# Reading a nanobody interface with BolA-like protein 3

The target, BolA-like protein 3: MLRIFRSARLYLPAIARRGYCDANIDLTEGEKKIISVLKTKFPSATKVEAQDISGGCGAMYTVFVEAEEFRGQRTIKQHRMVNEALKEEIKDMHGLRITTGVPG

The starting binder, a nanobody: QVQLQESGGGLVQAGGSLRLSCAASGFSGPIDYMGWYRQAPGKEREFVAAIESDGDLDYADSVKGRFTISRDNAKNTVYLQMNSLKPEDTAVYYCAASEDSDGGAIFYWGQGTQVTVSS

Numbering is sequential along each chain and follows no antibody scheme. All structures and binding effects here are computed, not measured.

The site spans a target helix and a neighbouring strand. Around the start of the helix, the target's basic R74, K77 and R80 meet the acidic E52, D54, D56 and D58 of the binder's CDR2 loop, while Y33 of CDR1 rests against target I76 and R80. Binder framework residues F47, Y37, E44 and W109 follow the helix, meeting R80, E84, K87 and I90 respectively. CDR3 runs beside the strand, making backbone hydrogen bonds to target L96 and I98.

## I106L+F107T

Should the binder carry I106L+F107T, its affinity is predicted to fall below that of the starting design. In CDR3, I106 lies against target R97, and F107 against target H79, N83 and I98. The mutant cannot be placed reliably. Threonine probably covers too little of the ring's footprint, though the leucine may also contribute.

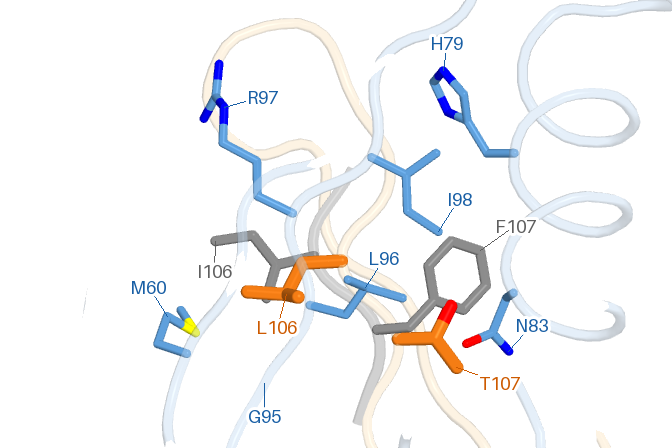
I106L+F107T overlaid on the earlier pose near target H79, N83, R97 and I98, with old side chains gray, new ones orange and target residues blue. Dashes in these pictures mark polar contacts in a single prediction; the discussion ignores those that don't recur across predictions.

## E52A+G103N

Next comes E52A+G103N. Predicted affinity: worsened. Binder E52 forms a salt bridge with target R74 and leans on I76, whereas G103 in CDR3 only grazes target H79 and T99. Alanine removes the charge and asparagine restricts a flexible backbone, so either could explain why no dependable binding geometry emerges.

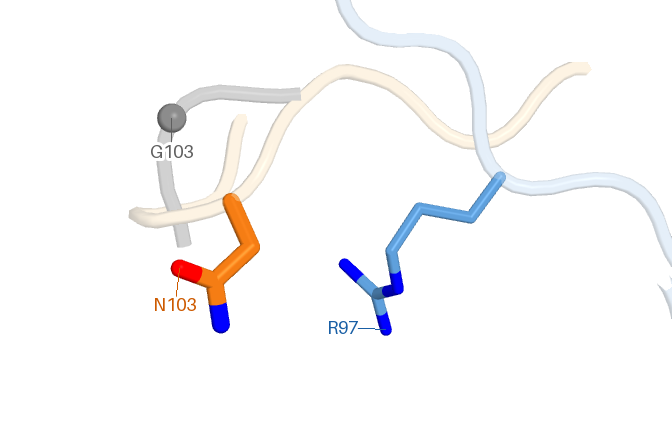
G103N beside target R97.

## E52D

The E52D mutant's predicted affinity probably sinks below that of the best design so far. Aspartate keeps the charge but is one methylene shorter, and the modelled complex becomes uncertain. This suggests that position 52 needs glutamate's reach to engage target R74 and I76.

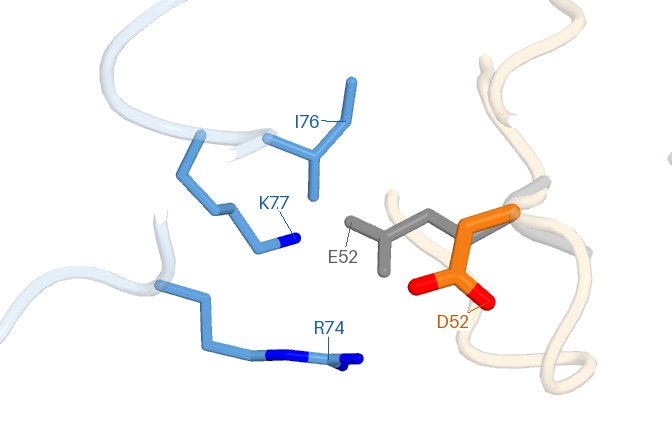
E52D overlaid on the earlier pose, with target R74, I76 and K77.

## E52S+G104Y

With E52S+G104Y, affinity is expected to fall. Serine cannot form the salt bridge to target R74, and tyrosine puts a large ring where the CDR3 glycine skims target H79, I98 and T99. Both are plausible costs, but the mutant yields no trustworthy contacts to inspect.

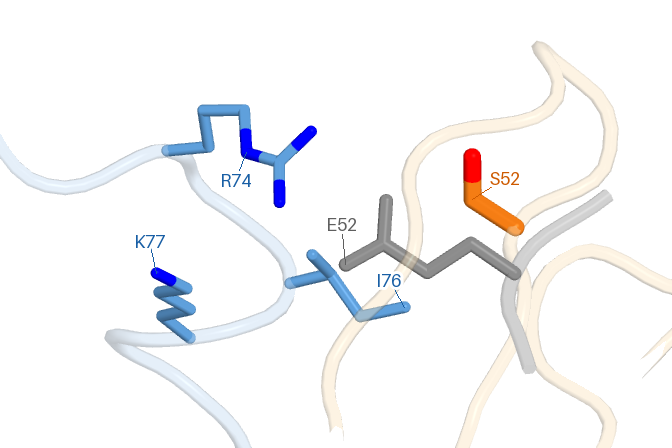
E52S with target R74, I76 and K77.

## D58V

Now take D58V. Predicted affinity: worsened. Binder D58 lies against target R80 and pairs with its charge. Valine is branched and nonpolar, and leaves the binder without a clear placement, perhaps because nothing makes up for the salt bridge.

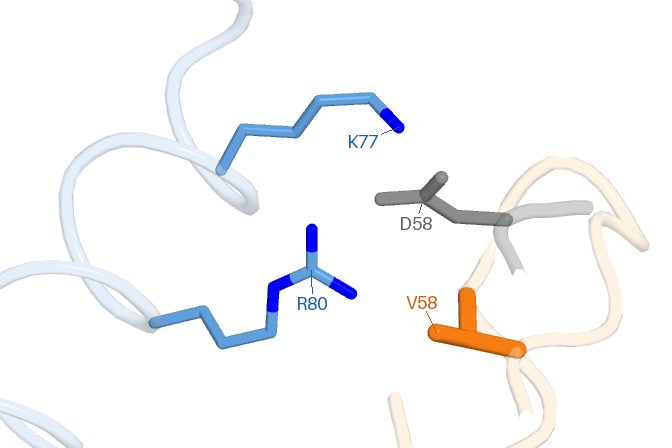
D58V with target K77 and R80.

## D58Y+F107W

The predicted affinity of D58Y+F107W probably stays level with the best design so far. Y58 trades the salt bridge to target R80 for a hydrogen bond to R74 and contact with I76. W107 keeps the backbone bond to target L96 and adds a hydrogen bond to H79, but leaves N83.

Elsewhere, binder Y108 settles against target M60 and H94, while binder Y33 and Y37 lose their packing against R80 and E84, and D56 its bridge to K77. Gains and losses appear to cancel, and the pair is not kept.

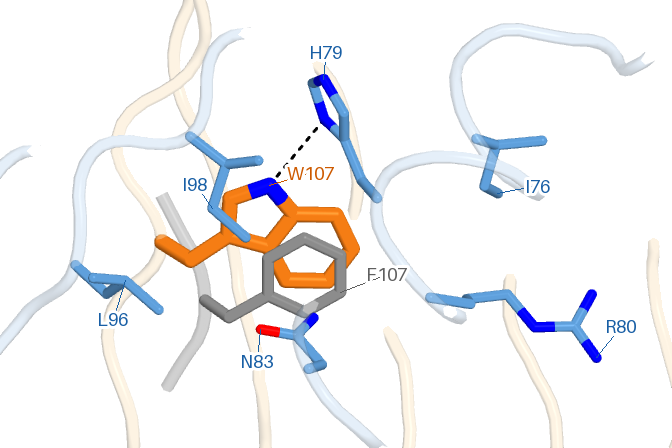
F107W among target H79, N83, L96 and I98.

## D32E+A105E

Should the binder carry D32E+A105E, its affinity is predicted to hold about steady. In CDR1, D32 only brushes target I76, and E32 finds no lasting partner. In CDR3, E105 keeps alanine's contact with target H79 and backbone bond to I98, and adds a hydrogen bond to H79. Binder F107 loses target N83, possibly offsetting that gain. Neither substitution is retained.

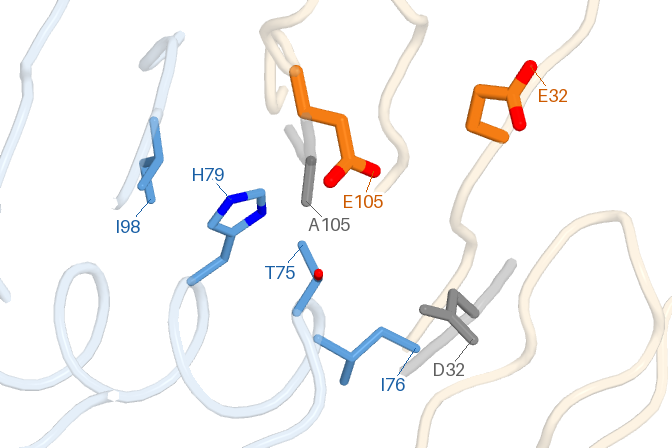
D32E+A105E with target T75, I76, H79 and I98.

## E52D+S101D

Next is E52D+S101D. Predicted affinity: worsened. The acid facing target R74 is shortened, and the CDR3 serine that hydrogen-bonds to target R97 becomes an acid. No reliable complex results. Since E52D does this alone, the mutant says little about S101D.

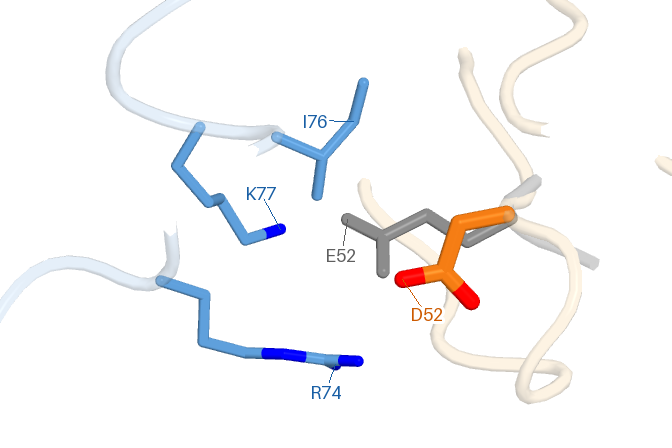
E52D superimposed on the earlier pose, near target R74, I76 and K77.

## S101G+D102F

For S101G+D102F, computed affinity probably drops below the best design so far. Glycine removes the hydroxyl available to target R97, and phenylalanine replaces an acid at the edge of that arginine's reach. CDR3 may then complement the positive charge less well, although the mutant's placement is too uncertain to tell.

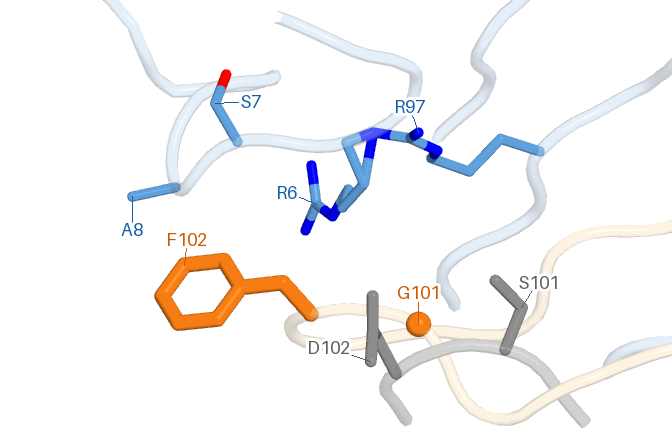
S101G+D102F with target R6, S7, A8 and R97.

## Y33W+E52S

If the binder carries Y33W+E52S, its affinity is expected to fall. Tryptophan enlarges the ring resting on target I76 and R80, while serine gives up the bridge to R74. The binding geometry is unresolved, as with the earlier E52 substitutions, so tryptophan cannot be judged separately.

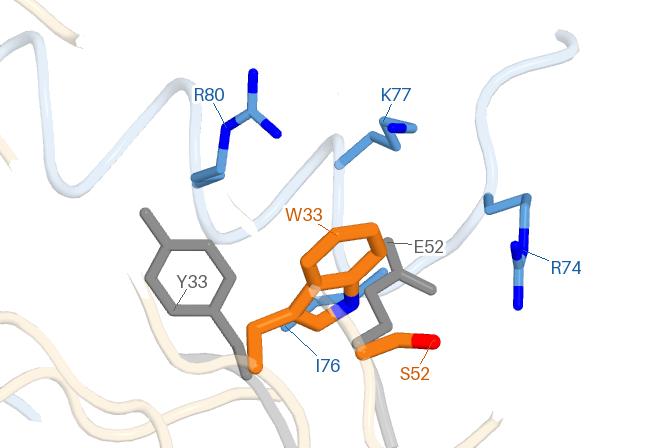
Y33W+E52S overlaid on the earlier pose, with target R74, I76 and R80.

## S98T+Y108R

Consider S98T+Y108R. Predicted affinity: roughly maintained. Both CDR3 positions are peripheral here. T98 loses serine's faint contact with target I76, and R108 skims target M60, H94 and G95 where tyrosine skimmed H94. Binder W109 gains contact with target G95, to no clear benefit, and the pair is set aside.

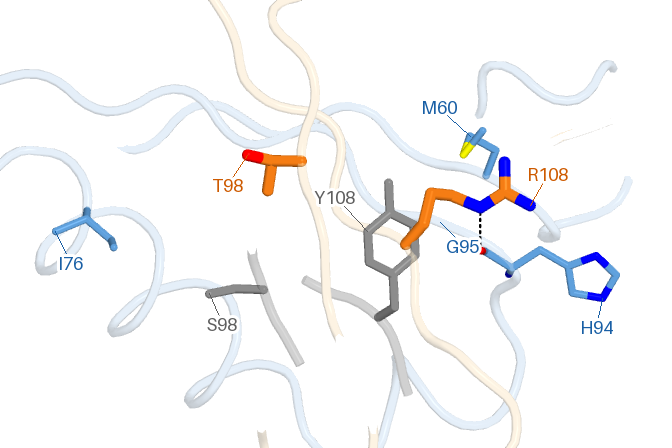
S98T+Y108R with target M60, I76, H94 and G95.

## Y33G+D56W

The modelled affinity of Y33G+D56W probably sinks below the best design so far. Glycine strips away the ring covering target I76 and R80, and bulky tryptophan replaces an acid paired with target R74 and K77. No convincing arrangement is found, and lost packing, lost charge or crowding could each be responsible.

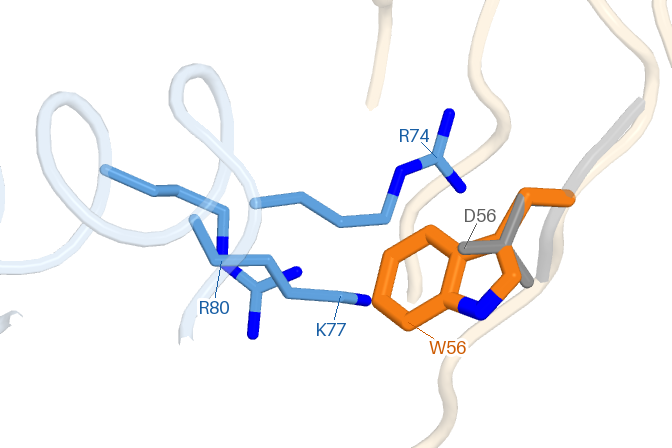
D56W overlaid on the earlier pose, with target R74, K77 and R80.

## S98R+F107N

With S98R+F107N, affinity is predicted to fall. Arginine brings bulk and positive charge near target I76, in an already basic region. Asparagine replaces the ring lying on target H79, N83 and I98. The complex is poorly defined, as with I106L+F107T, which is consistent with position 107 preferring an aromatic residue.

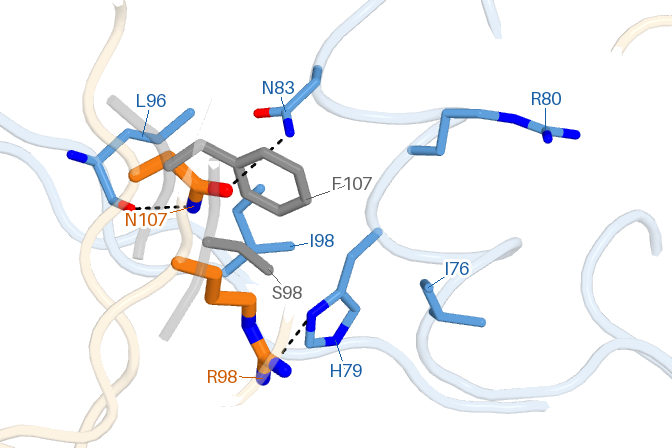
S98R+F107N among target I76, H79, R80, N83 and I98.

## E52M+D58M

Now comes E52M+D58M. Predicted affinity: worsened. Methionine has length but no charge, so it cannot reproduce the CDR2 salt bridges to target R74 and R80. The binder finds no settled position, suggesting that reach alone is insufficient.

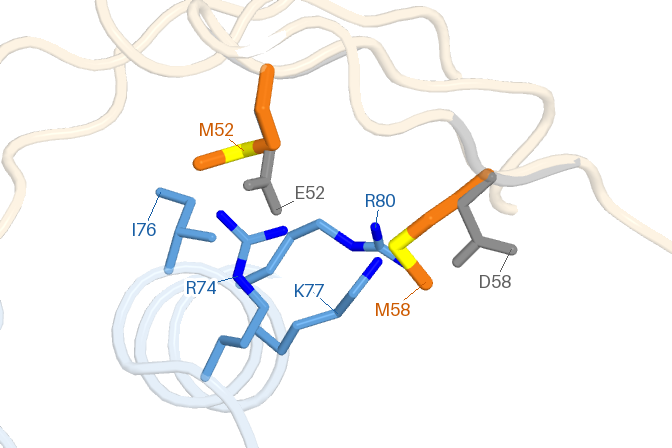
E52M+D58M overlaid on the earlier pose, with target R74, I76, K77 and R80.

## S101W+G104N

The predicted affinity of S101W+G104N probably falls below the best design so far, still the starting sequence. A large ring replaces the serine bonded to target R97, and asparagine adds a side chain close to target H79, I98 and T99. Crowding is possible, but there is no reliable structure to confirm it.

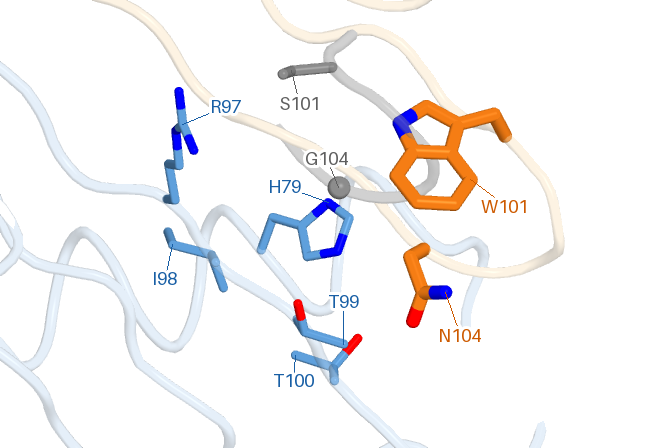
S101W+G104N with target H79, R97, I98 and T99.

## G104A+A105S

Should the binder carry G104A+A105S, its affinity is predicted to rise sharply. Where glycine made only glancing contacts, A104 sets a methyl group against target R97. S105 keeps the backbone bond to target I98 and hydrogen-bonds to H79 through both side chain and backbone. Binder Y108 gains contact with target G95, while binder E52 slips off I76.

Small additions seem to suit this closely fitted stretch, and alanine may also stiffen the loop. Neither substitution can be credited alone, and both are carried forward.

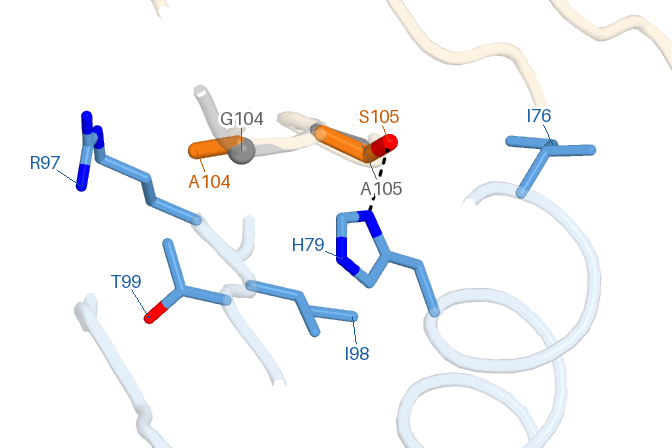
G104A+A105S with target H79, R97, I98 and T99.

## Y33Q

On this new background comes Y33Q. Predicted affinity: worsened. Glutamine still touches target I76 but loses R80, and binder E52 regaining I76 does not compensate. A flat aromatic ring probably spans the isoleucine and arginine better than a flexible amide can. Tyrosine stays.

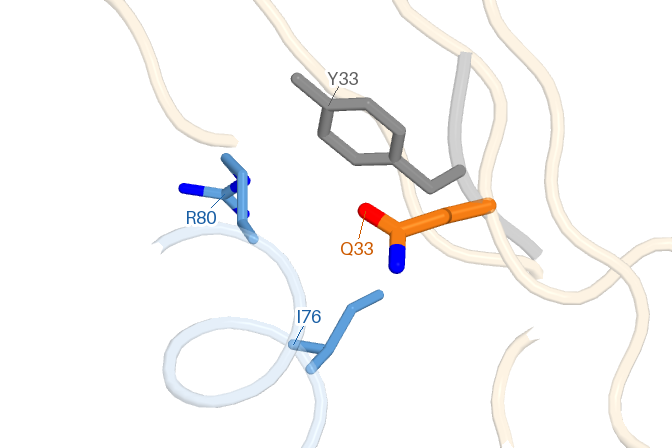
Y33Q with target I76 and R80.

## S101D

The S101D mutant's predicted affinity probably rises above the best design so far. In that design, S101 holds target R97 only through a backbone hydrogen bond. Aspartate preserves it and adds a salt bridge, the likely source of the gain, and is carried forward.

The earlier loss with E52D+S101D therefore probably reflects E52D, although the surrounding loop has also changed since. A useful substitution can be hidden by its partner.

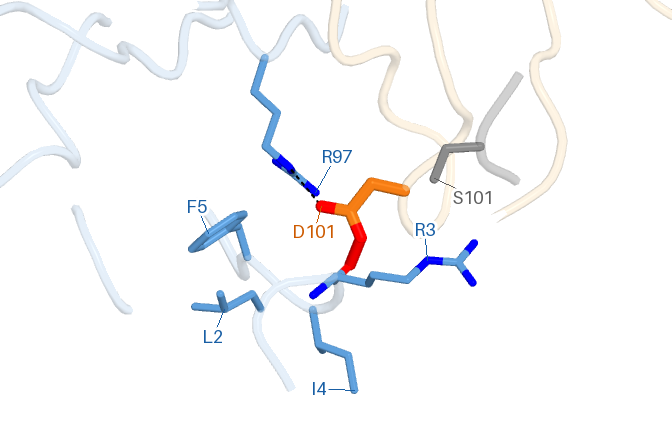
S101D with target R97 and L2, R3, I4 and F5.

## D56N+S98A

With D56N+S98A, affinity is expected to rise. N56 gives up the salt bridge to target R74 and merely brushes it, while A98 loses serine's faint touch on target I76. These contacts do not explain the gain, though they suggest that not every CDR2 acid is needed. Both substitutions are kept.

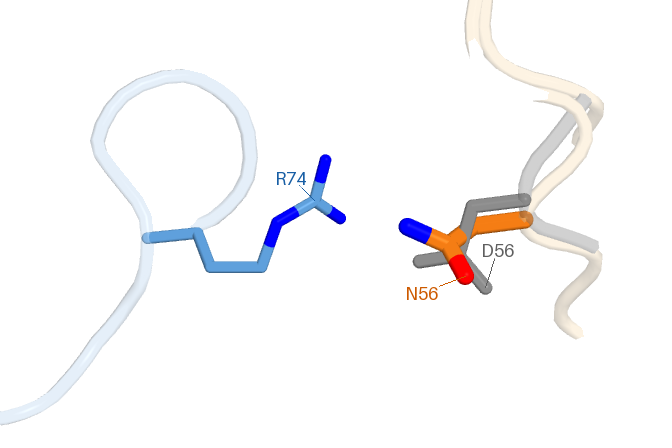
D56N beside target R74.

## What the target wants

The best design overall carries D56N+S98A+S101D+G104A+A105S and is predicted to bind far better than the start.

Its sequence: QVQLQESGGGLVQAGGSLRLSCAASGFSGPIDYMGWYRQAPGKEREFVAAIESDGNLDYADSVKGRFTISRDNAKNTVYLQMNSLKPEDTAVYYCAAAEDDDGASIFYWGQGTQVTVSS

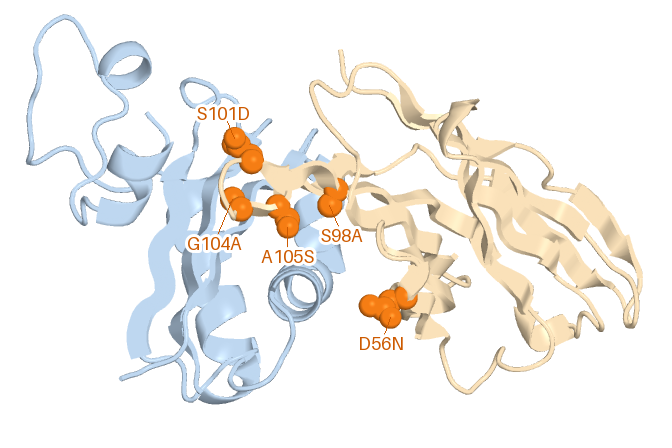
The final complex, with the target pale blue, the binder pale orange and side chains that differ from the start as orange spheres.

At the basic start of the target helix, the predictions favor well-placed acids beside an aromatic ring. Binder E52 reaches target R74 and I76, and every mutant replacing it fares worse, even with aspartate. Binder D58 pairs with target K77 and R80, and Y33 covers I76 and R80, while position 56 can be neutral. Binder D54 and the framework contacts persist but are untested.

Along the strand, the predictions favor an acid at binder position 101 facing target R97, the small pair A104 and S105 against R97 and H79, and an aromatic residue at 107 over H79 and I98, with the backbone bonds to L96 and I98 intact. They argue against shortening or neutralizing E52, removing the ring at 33, or putting valine at 58. More tentatively, since the evidence comes from paired substitutions, they also discourage bulky residues at 101 and 104 and small polar ones at 107.